The target is an acyltransferase from an unclassified Candidatus Hydrogenedentes bacterium, possibly a single domain of it: MSYTPIARSKVNPLARYAAKLVVKLLGWGIEGGKCPVPKAVVAAAPHSSNWDLFFTLLSAAASDVPIWFMMKHTHFWWPLRVLWYYLGGVPINRGASASVVSQMVKALNKSERMYIVIPPEGTRKNVEHWKTGFYYIANEAGIPVWPWFINYKTKRTGSGDLIYTTGNIEEDFARIRAFYEENYGPMPSCRPAPRKNEPDVKSDGSEQGKEC

The starting design is a minibinder of 66 residues: SLEKIIEFLIKIATIIKKYFEKEGKEADDDEEDEDEEDEKYFIASVLMMINPILSILRFLLKLLKQ

Modelled complex:
Amino acid sequence: MSYTPIARSKVNPLARYAAKLVVKLLGWGIEGGKCPVPKAVVAAAPHSSNWDLFFTLLSAAASDVPIWFMMKHTHFWWPLRVLWYYLGGVPINRGASASVVSQMVKALNKSERMYIVIPPEGTRKNVEHWKTGFYYIANEAGIPVWPWFINYKTKRTGSGDLIYTTGNIEEDFARIRAFYEENYGPMPSCRPAPRKNEPDVKSDGSEQGKEC
Amino acid sequence: SLEKIIEFLIKIATIIKKYFEKEGKEADDDEEDEDEEDEKYFIASVLMMINPILSILRFLLKLLKQ
Repeated sequence: MSYTPIARSKVNPLARYAAKLVVKLLGWGIEGGKCPVPKAVVAAAPHSSNWDLFFTLLSAAASDVPIWFMMKHTHFWWPLRVLWYYLGGVPINRGASASVVSQMVKALNKSERMYIVIPPEGTRKNVEHWKTGFYYIANEAGIPVWPWFINYKTKRTGSGDLIYTTGNIEEDFARIRAFYEENYGPMPSCRPAPRKNEPDVKSDGSEQGKEC
Repeated sequence: SLEKIIEFLIKIATIIKKYFEKEGKEADDDEEDEDEEDEKYFIASVLMMINPILSILRFLLKLLKQ
């Protein structure tokens, strides 16, 4: 089934006001503003709770930021697919010959506006390295990374300045890490996963797994 | 009526809950795999949001039937 992104420029006003009320009742703060460009890869980190999806949806709605998210394509059966498309679900077939990166870049190229949320840690907590798919999606689509944080200790969530990829993944990850260090705290896992068969002479001691 | 709308929403949310509970059991059947772990997290997040919604809807329906 071919995916065509649904055009969305705003969050439904009822959903926006409901989200703002919930944020206030929970005592959370939202930082950052709207994105100045129509397309970005939203890097949502750190992954620290099964509530991350809820707070991502909540903060995006309260901030009037329409978001999209990748979903396994098998959830897109009728009538449930109508709901997922409405909420911003993007079907991804991991069994297909086309890579996830290629499928997502194709969807971004079909859209005039899309903020695709990708948790770079995947679903596992306390990872040593970030997955690199979000980076290559941004780089190949020619769109920036828009970093978002969720901090349950301070009850704050928010976004930072756009980070445009340069093709030097190490330097680009250093800029992303600086955002999280300023707004959340140390994030040594914000480094690219080593590629298989790559000769790597940089093996210094920052590879320690530390729990946050 | 509001009562009938809430009853309909409960039915829909229950169907979604049962679907994802079945998907979650199938994702647990095999050996650990990063794609299956990502799917387990997604399913858990959806179920975590649906259960309070169902509780709220059932409470509201109870109030309306008094």

The binder meets the site with two helices and the acidic loop between them. Its first helix lies against the target's H75, W77, L80 and W84. Its second reaches the target's M71 and K72 and a largely hydrophobic patch formed by N50, W51, L53, F54 and L57. The loop faces the target's T123 and the basic residues R94, R124 and K131.

Every structure and binding effect described here is a computational prediction, not a measurement. Each candidate carries one or more swaps in the binder and is compared with the current lead, initially the starting design.

## Candidate 1: P52M

P52, in the binder's second helix, has no lasting contact with the target. The P52M variant has higher predicted affinity than the starting design and becomes the current lead.

The methionine rests against the target's W51 and F54, and binder E34 gains contact with target K131. A long, flexible, nonpolar side chain probably suits these aromatic rings, and removing proline may also steady the helix.

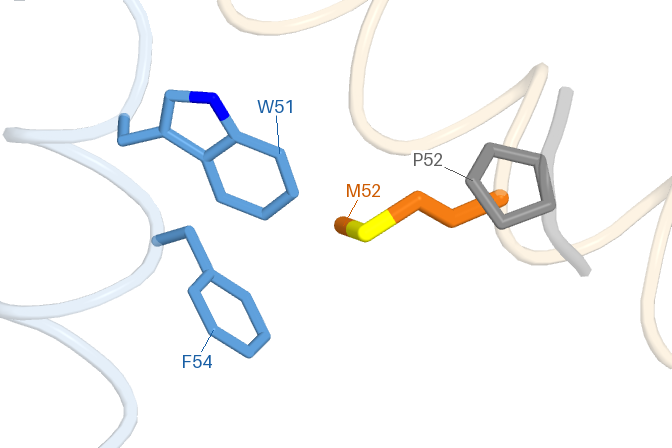
P52M beside target W51 and F54, with the old side chain in gray, the new one in orange and target residues in blue. Throughout, dashed lines are the polar contacts of just the one model drawn; the discussion ignores those that don't recur across predictions.

## Candidate 2: E39H

E39, at the start of the second helix, touches the target's K72 and hydrogen-bonds to its H75. Applied to the current lead, E39H is predicted to disfavor binding strongly, and it is dropped.

Histidine keeps the K72 contact but loses the bond to H75. That bond, together with a negative charge beside the lysine, likely explains the value of glutamate here.

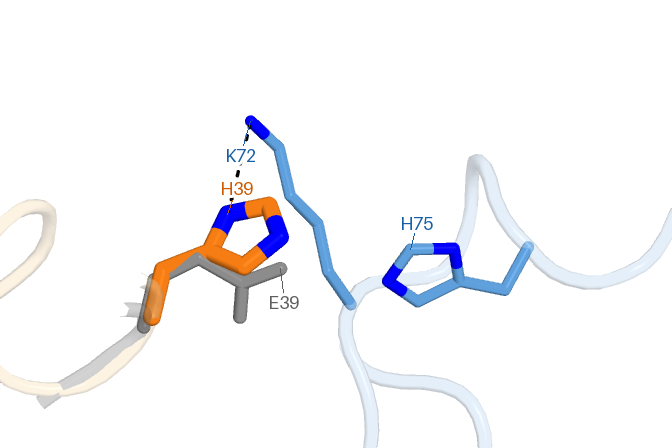
E39H with target K72 and H75.

## Candidate 3: M48R

M48, in the second helix, lies against the target's N50 and W51. M48R has essentially no effect on modelled binding, so methionine stays.

Arginine preserves both contacts and hydrogen-bonds to the N50 backbone, while binder E37 gains a salt bridge to target R124. Its long stem can apparently stand in for methionine, but the added polar interactions bring no net benefit.

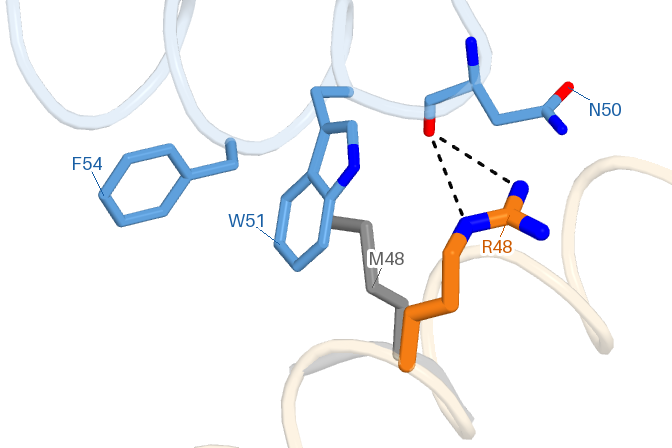
M48R with target N50, W51 and F54.

## Candidate 4: E37R and D38G

In the binder's loop, E37 touches the target's T123 and R124, while D38 hydrogen-bonds to T123 and forms a salt bridge with K131. Carrying E37R and D38G, the binder is expected to attach far less firmly, and neither swap is kept.

The binder shifts position. R37 touches T123 and bonds to the backbone of target G122, but G38 holds no contact. Losing the aspartate's bonds and bringing positive charge to a basic surface are both plausible causes.

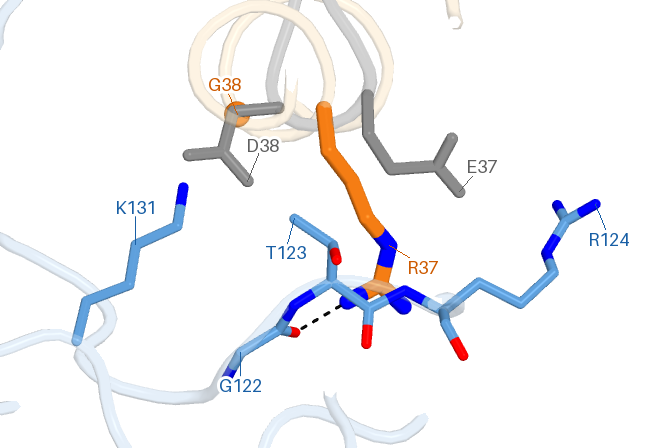
E37R and D38G with target G122, T123, R124 and K131.

## Candidate 5: E34K

Loop residue E34 touches the target's R124 and K131. The prediction for E34K is roughly unaltered binding, and the current lead stands.

The lysine makes no persistent contact. Since even reversing the charge is tolerated, this position seems to contribute little in the present pose.

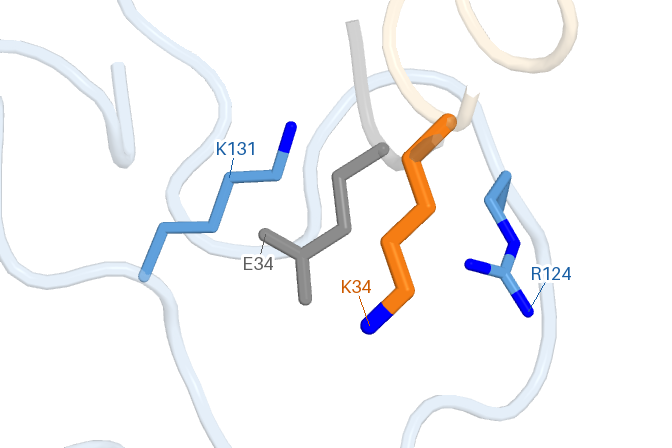
E34K with target R124 and K131.

## Candidate 6: E34Y, F42D and S45N

Besides loop residue E34, this candidate alters two positions in the second helix. F42 touches the target's M71, and S45 touches its L53 and hydrogen-bonds to its N50 backbone. Together, E34Y, F42D and S45N are predicted to make a far poorer binder and are discarded.

No reliable bound arrangement emerges. Position 34 has already tolerated a drastic change, so suspicion falls on a charge at the hydrophobic position 42 or extra bulk at 45, though neither is isolated.

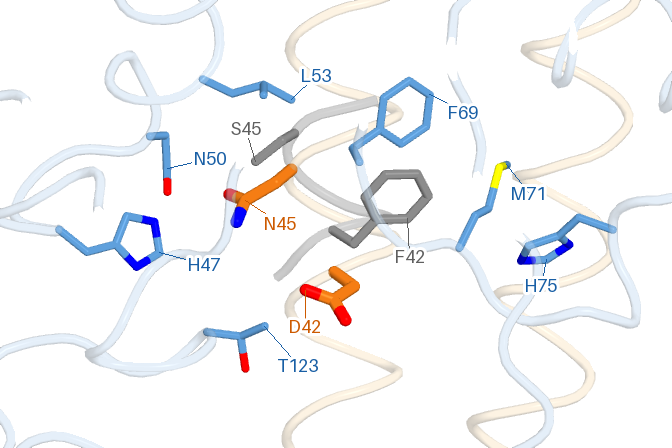
F42D and S45N with target N50, L53, F69, M71 and nearby residues.

## Candidate 7: M48I and M49E

M48 contacts the target's N50 and W51, and its neighbor M49 lies against the target's L53, F54 and L57. The variant with M48I and M49E has much lower predicted affinity than the current lead, so both methionines stay.

The binder cannot be placed with confidence. Burying a carboxylate among leucines and a phenylalanine is the likeliest penalty, although the branched isoleucine may also fit poorly.

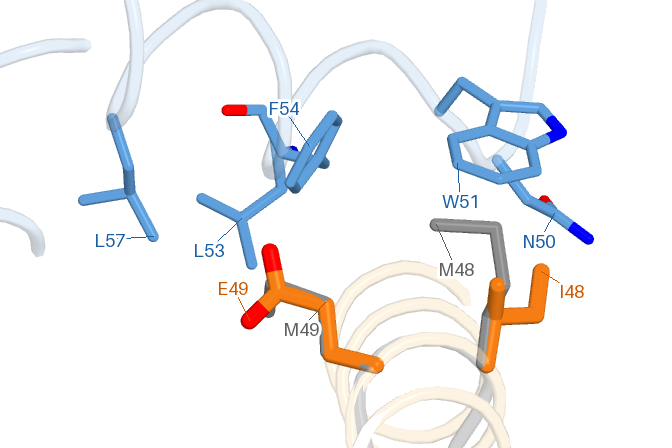
M48I and M49E, with the variant laid onto the earlier pose beside target N50, W51, L53, F54 and L57.

## Candidate 8: E23W

E23, late in the first helix, touches the target's H75. In the model, E23W disfavors binding, and it is not retained.

Tryptophan hydrogen-bonds to H75 and reaches target M71, but binder Y19 loses its packing against H75 and its hold on target W77. The large ring appears to gain contacts at the expense of a more useful neighbor.

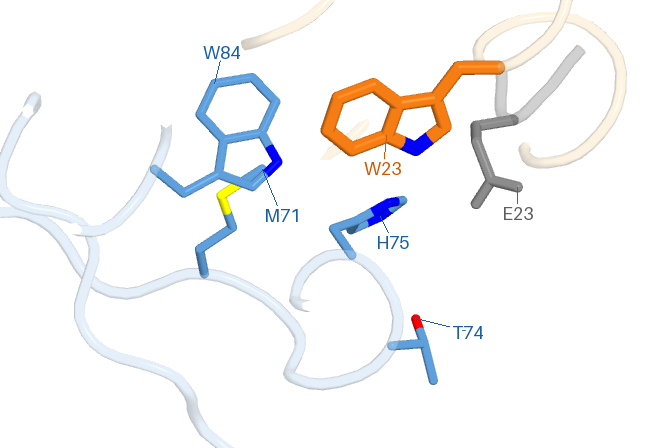
E23W with target M71, T74, H75 and W84.

## Candidate 9: E23D, Y41L and F42L

Binder E23 and F42 touch the target's H75 and M71, respectively. Y41, in the second helix, hydrogen-bonds to the target's H47, D52 and S49 backbone and also contacts its N50 and T123. The computed effect of E23D, Y41L and F42L is strongly unfavorable, and the lead is unchanged.

L42 still meets M71, but D23 only grazes H75, and L41 only brushes target G122 and T123. Leucine cannot replace the tyrosine's hydrogen bonds, which may be the main loss among these combined changes.

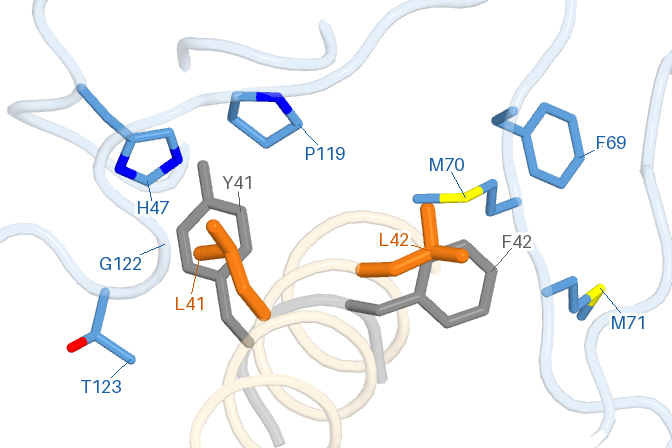
Y41L and F42L with target H47, M71, G122, T123 and nearby residues.

## Candidate 10: E37L and E39T

Binder E37 lies against the target's T123 and R124, and E39 engages the target's K72 and H75. With E37L and E39T, the binder should attach much less firmly according to the model, so both glutamates remain.

The predicted placement is unreliable. Two negative charges disappear beside a basic surface, and the earlier E39H result suggests that losing E39 could account for much of the effect.

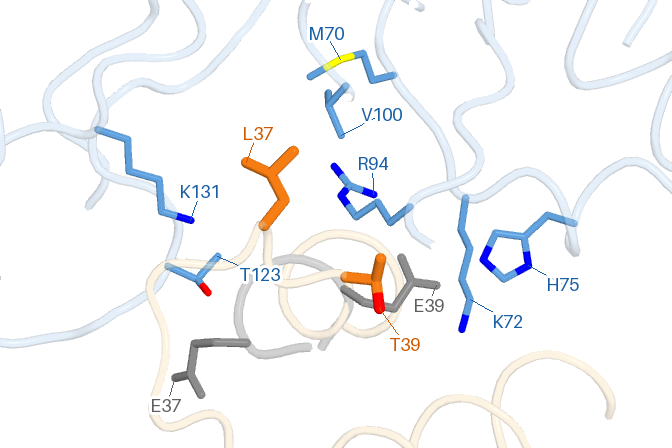
E37L and E39T, with the variant laid onto the earlier pose beside target K72, H75, T123 and nearby residues.

## Candidate 11: K18N, E26K and V46L

K18 and E26, in the first helix, have no sustained target contact, and V46, in the second, only grazes the target's L53. Modelling of K18N, E26K and V46L gives improved binding, and all three enter the current lead.

N18 and K26 remain out of contact, and L46 still just brushes L53. The contacts do not explain the gain, and no single swap can be credited.

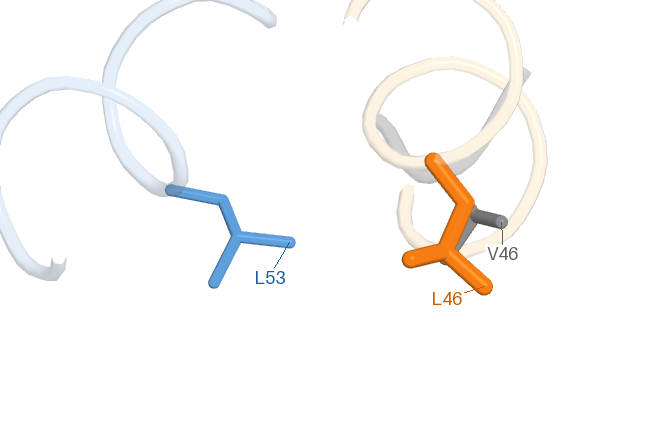
V46L with target L53.

## Candidate 12: D33G and A44N

Loop residue D33 has no regular partner on the target, and A44, in the second helix, lightly touches the target's N50. D33G with A44N is predicted to leave the binder essentially unchanged, and the pair is not adopted.

Neither new residue holds a contact, consistent with both positions being peripheral in this pose.

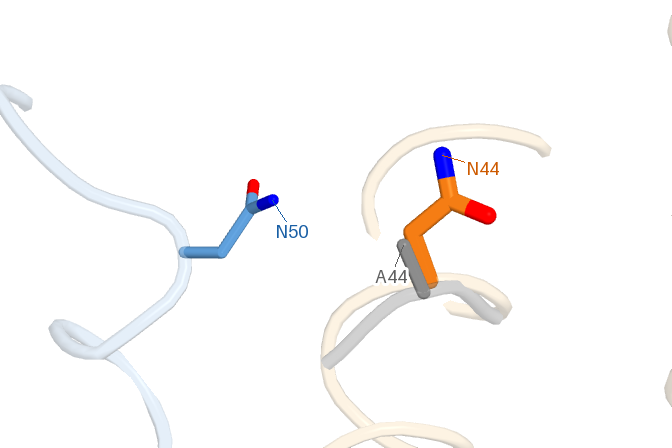
A44N with target N50.

## Candidate 13: A44N

Here only A44, at the fringe of the target's N50, is swapped. The A44N variant has predicted affinity similar to that of the current lead, which keeps its alanine.

Asparagine also just skims N50, and its amide finds no steady hydrogen-bond partner on the target.

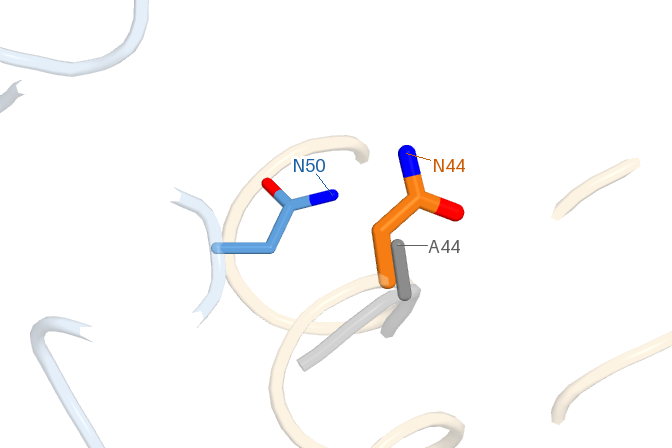
A44N with target N50.

## Candidate 14: I15F and E23M

In the first helix, I15 makes no lasting target contact and E23 touches the target's H75. Applied together, I15F and E23M are expected to disfavor binding and are set aside.

F15 reaches target W77 and M23 still touches H75, so the contacts offer no clear explanation. Every candidate replacing E23 has fared worse, hinting that glutamate's length and charge both suit this spot, though only E23W tests the position alone.

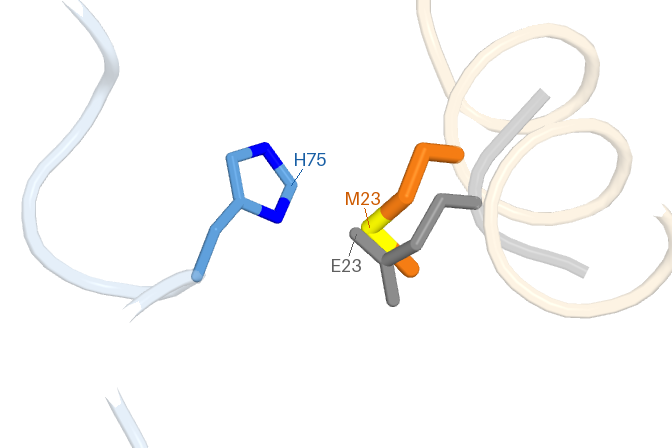
E23M with target H75.

## Candidate 15: Y19H and D35Y

Y19, in the first helix, hydrogen-bonds to the target's H75 and W77 and lies against both, as well as target L80. Loop residue D35 forms a salt bridge with the target's R94. The predicted effect of Y19H with D35Y is unfavorable, so neither is carried forward.

H19 loses the bond to W77 and the packing against H75, while Y35 touches R94 without a salt bridge. Binder F42 also loses contact with target F69. Either the smaller ring or the missing charge could be responsible.

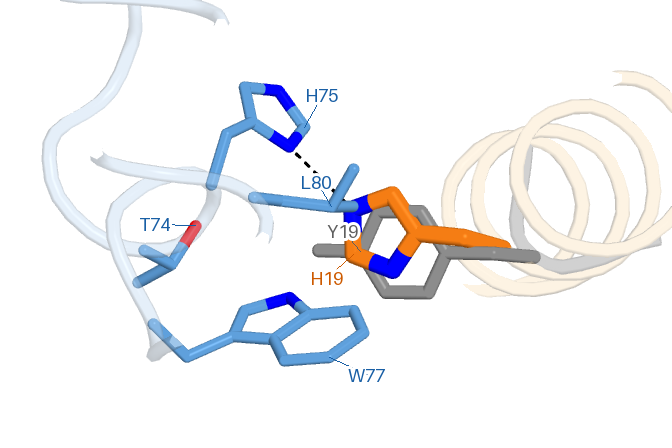
Y19H with target T74, H75, W77 and L80.

## Candidate 16: D38E, A44N and S55A

Binder D38 touches the target's G122, hydrogen-bonds to its T123 and pairs with its K131. A44 grazes target N50, and S55, in the second helix, has no stable contact. Carrying D38E, A44N and S55A, the binder is expected to attach about as firmly as before, and the current lead stands.

E38 gives up the T123 hydrogen bonds but forms salt bridges with both K131 and target R94. N44 and A55 add no contacts, and binder S45 loses its bond to the N50 backbone. Retaining the negative charge may explain why this change at 38 is tolerated.

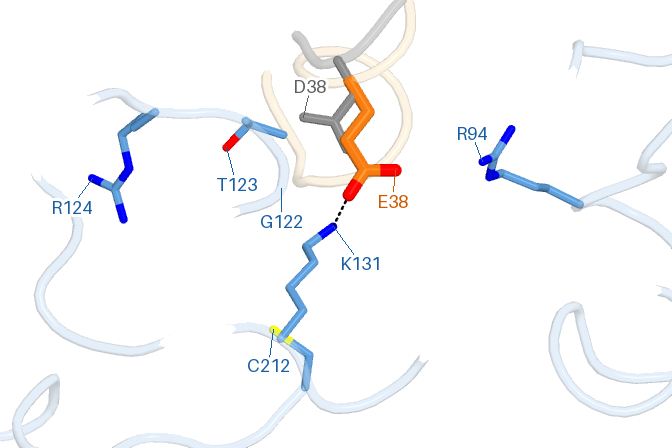
D38E with target R94, G122, T123, K131 and nearby residues.

## Candidate 17: I12A and E36V

I12, in the first helix, has no persistent target contact, while loop residue E36 forms a salt bridge with the target's K72. The computed result for I12A with E36V is improved binding, making this the current lead.

The pose shifts. A12 stays out of contact, but V36 nestles against the target's M70, R94 and V100, and its backbone bonds to target K131. Binder D30 takes over the K72 salt bridge, D33 bonds through its backbone to K131, and Y19 gains a bond to the target's T74 backbone, while D35 leaves R94. Valine plausibly gives the acidic loop a hydrophobic anchor, although a contribution from I12A cannot be excluded.

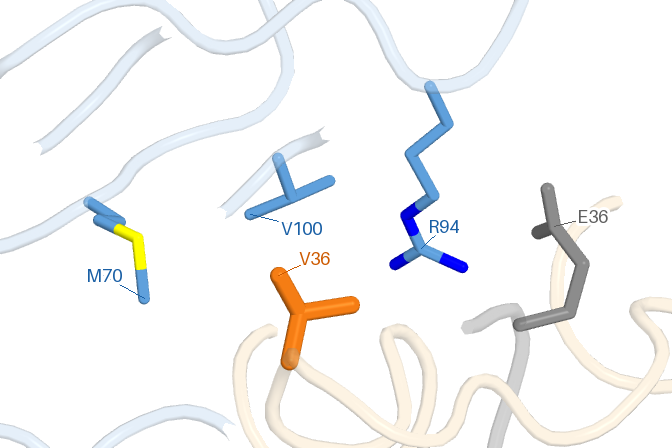
E36V, with the old binder laid onto the new pose beside target M70, R94 and V100.

## Candidate 18: A44N

In the shifted pose, A44 still lightly touches the target's N50. Against the current lead, A44N is predicted to give a poorer binder, so alanine stays.

Asparagine again only skims N50, but binder D30 loses its salt bridge to target K72, and E34 loses its salt bridge to target R195. Since the swap was tolerated earlier, its cost may depend on the rearranged loop, though the local contacts do not show how.

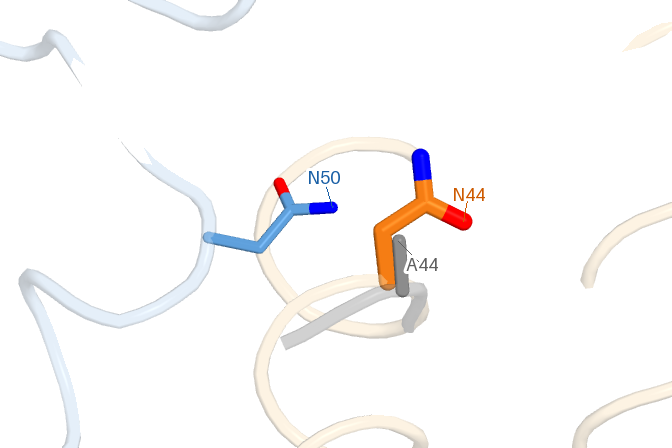
A44N with target N50.

## The final design

The best design overall is candidate 17, which carries I12A, K18N, E26K, E36V, V46L and P52M. Its modelled interface is confident, and it is predicted to bind far better than the starting design.

Its sequence is: SLEKIIEFLIKAATIIKNYFEKEGKKADDDEEDEDVEDEKYFIASLLMMINMILSILRFLLKLLKQ

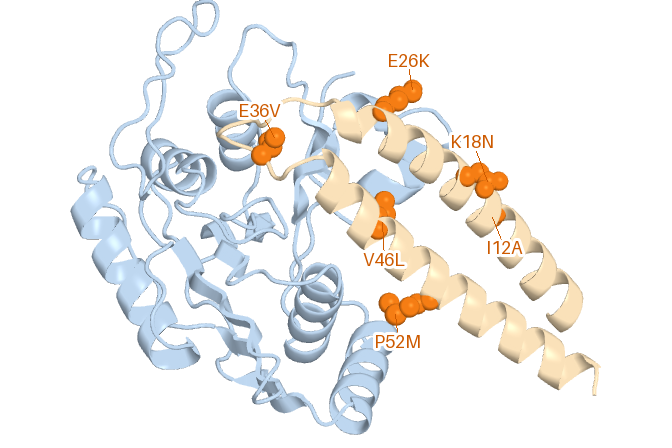
The whole final complex, with the target in pale blue, the binder in pale orange and side chains that differ from the start as orange spheres.

## What this target wants

Along the binder's second helix, the predictions favor long nonpolar side chains at 49 and 52, facing the target's W51, L53, F54 and L57, while 48 accepts methionine or arginine. They also favor keeping Y41, F42 and the small S45, although these are tested only in combination. Around the target's H75, the preferred set is tyrosine at binder position 19 and glutamate at 23 and 39, with I16 and F20 covering the adjacent hydrophobic surface.

In the loop, the predictions favor negative charge toward the target's K72, K131 and R195, with an acid at binder position 38 and a compact hydrophobic residue at 36 against target M70 and V100. They weigh against replacing E39, stripping the acids from 37 and 38, placing charge at 42 or 49, crowding Y19 with a bulky residue at 23, and putting asparagine at 44 in the final pose.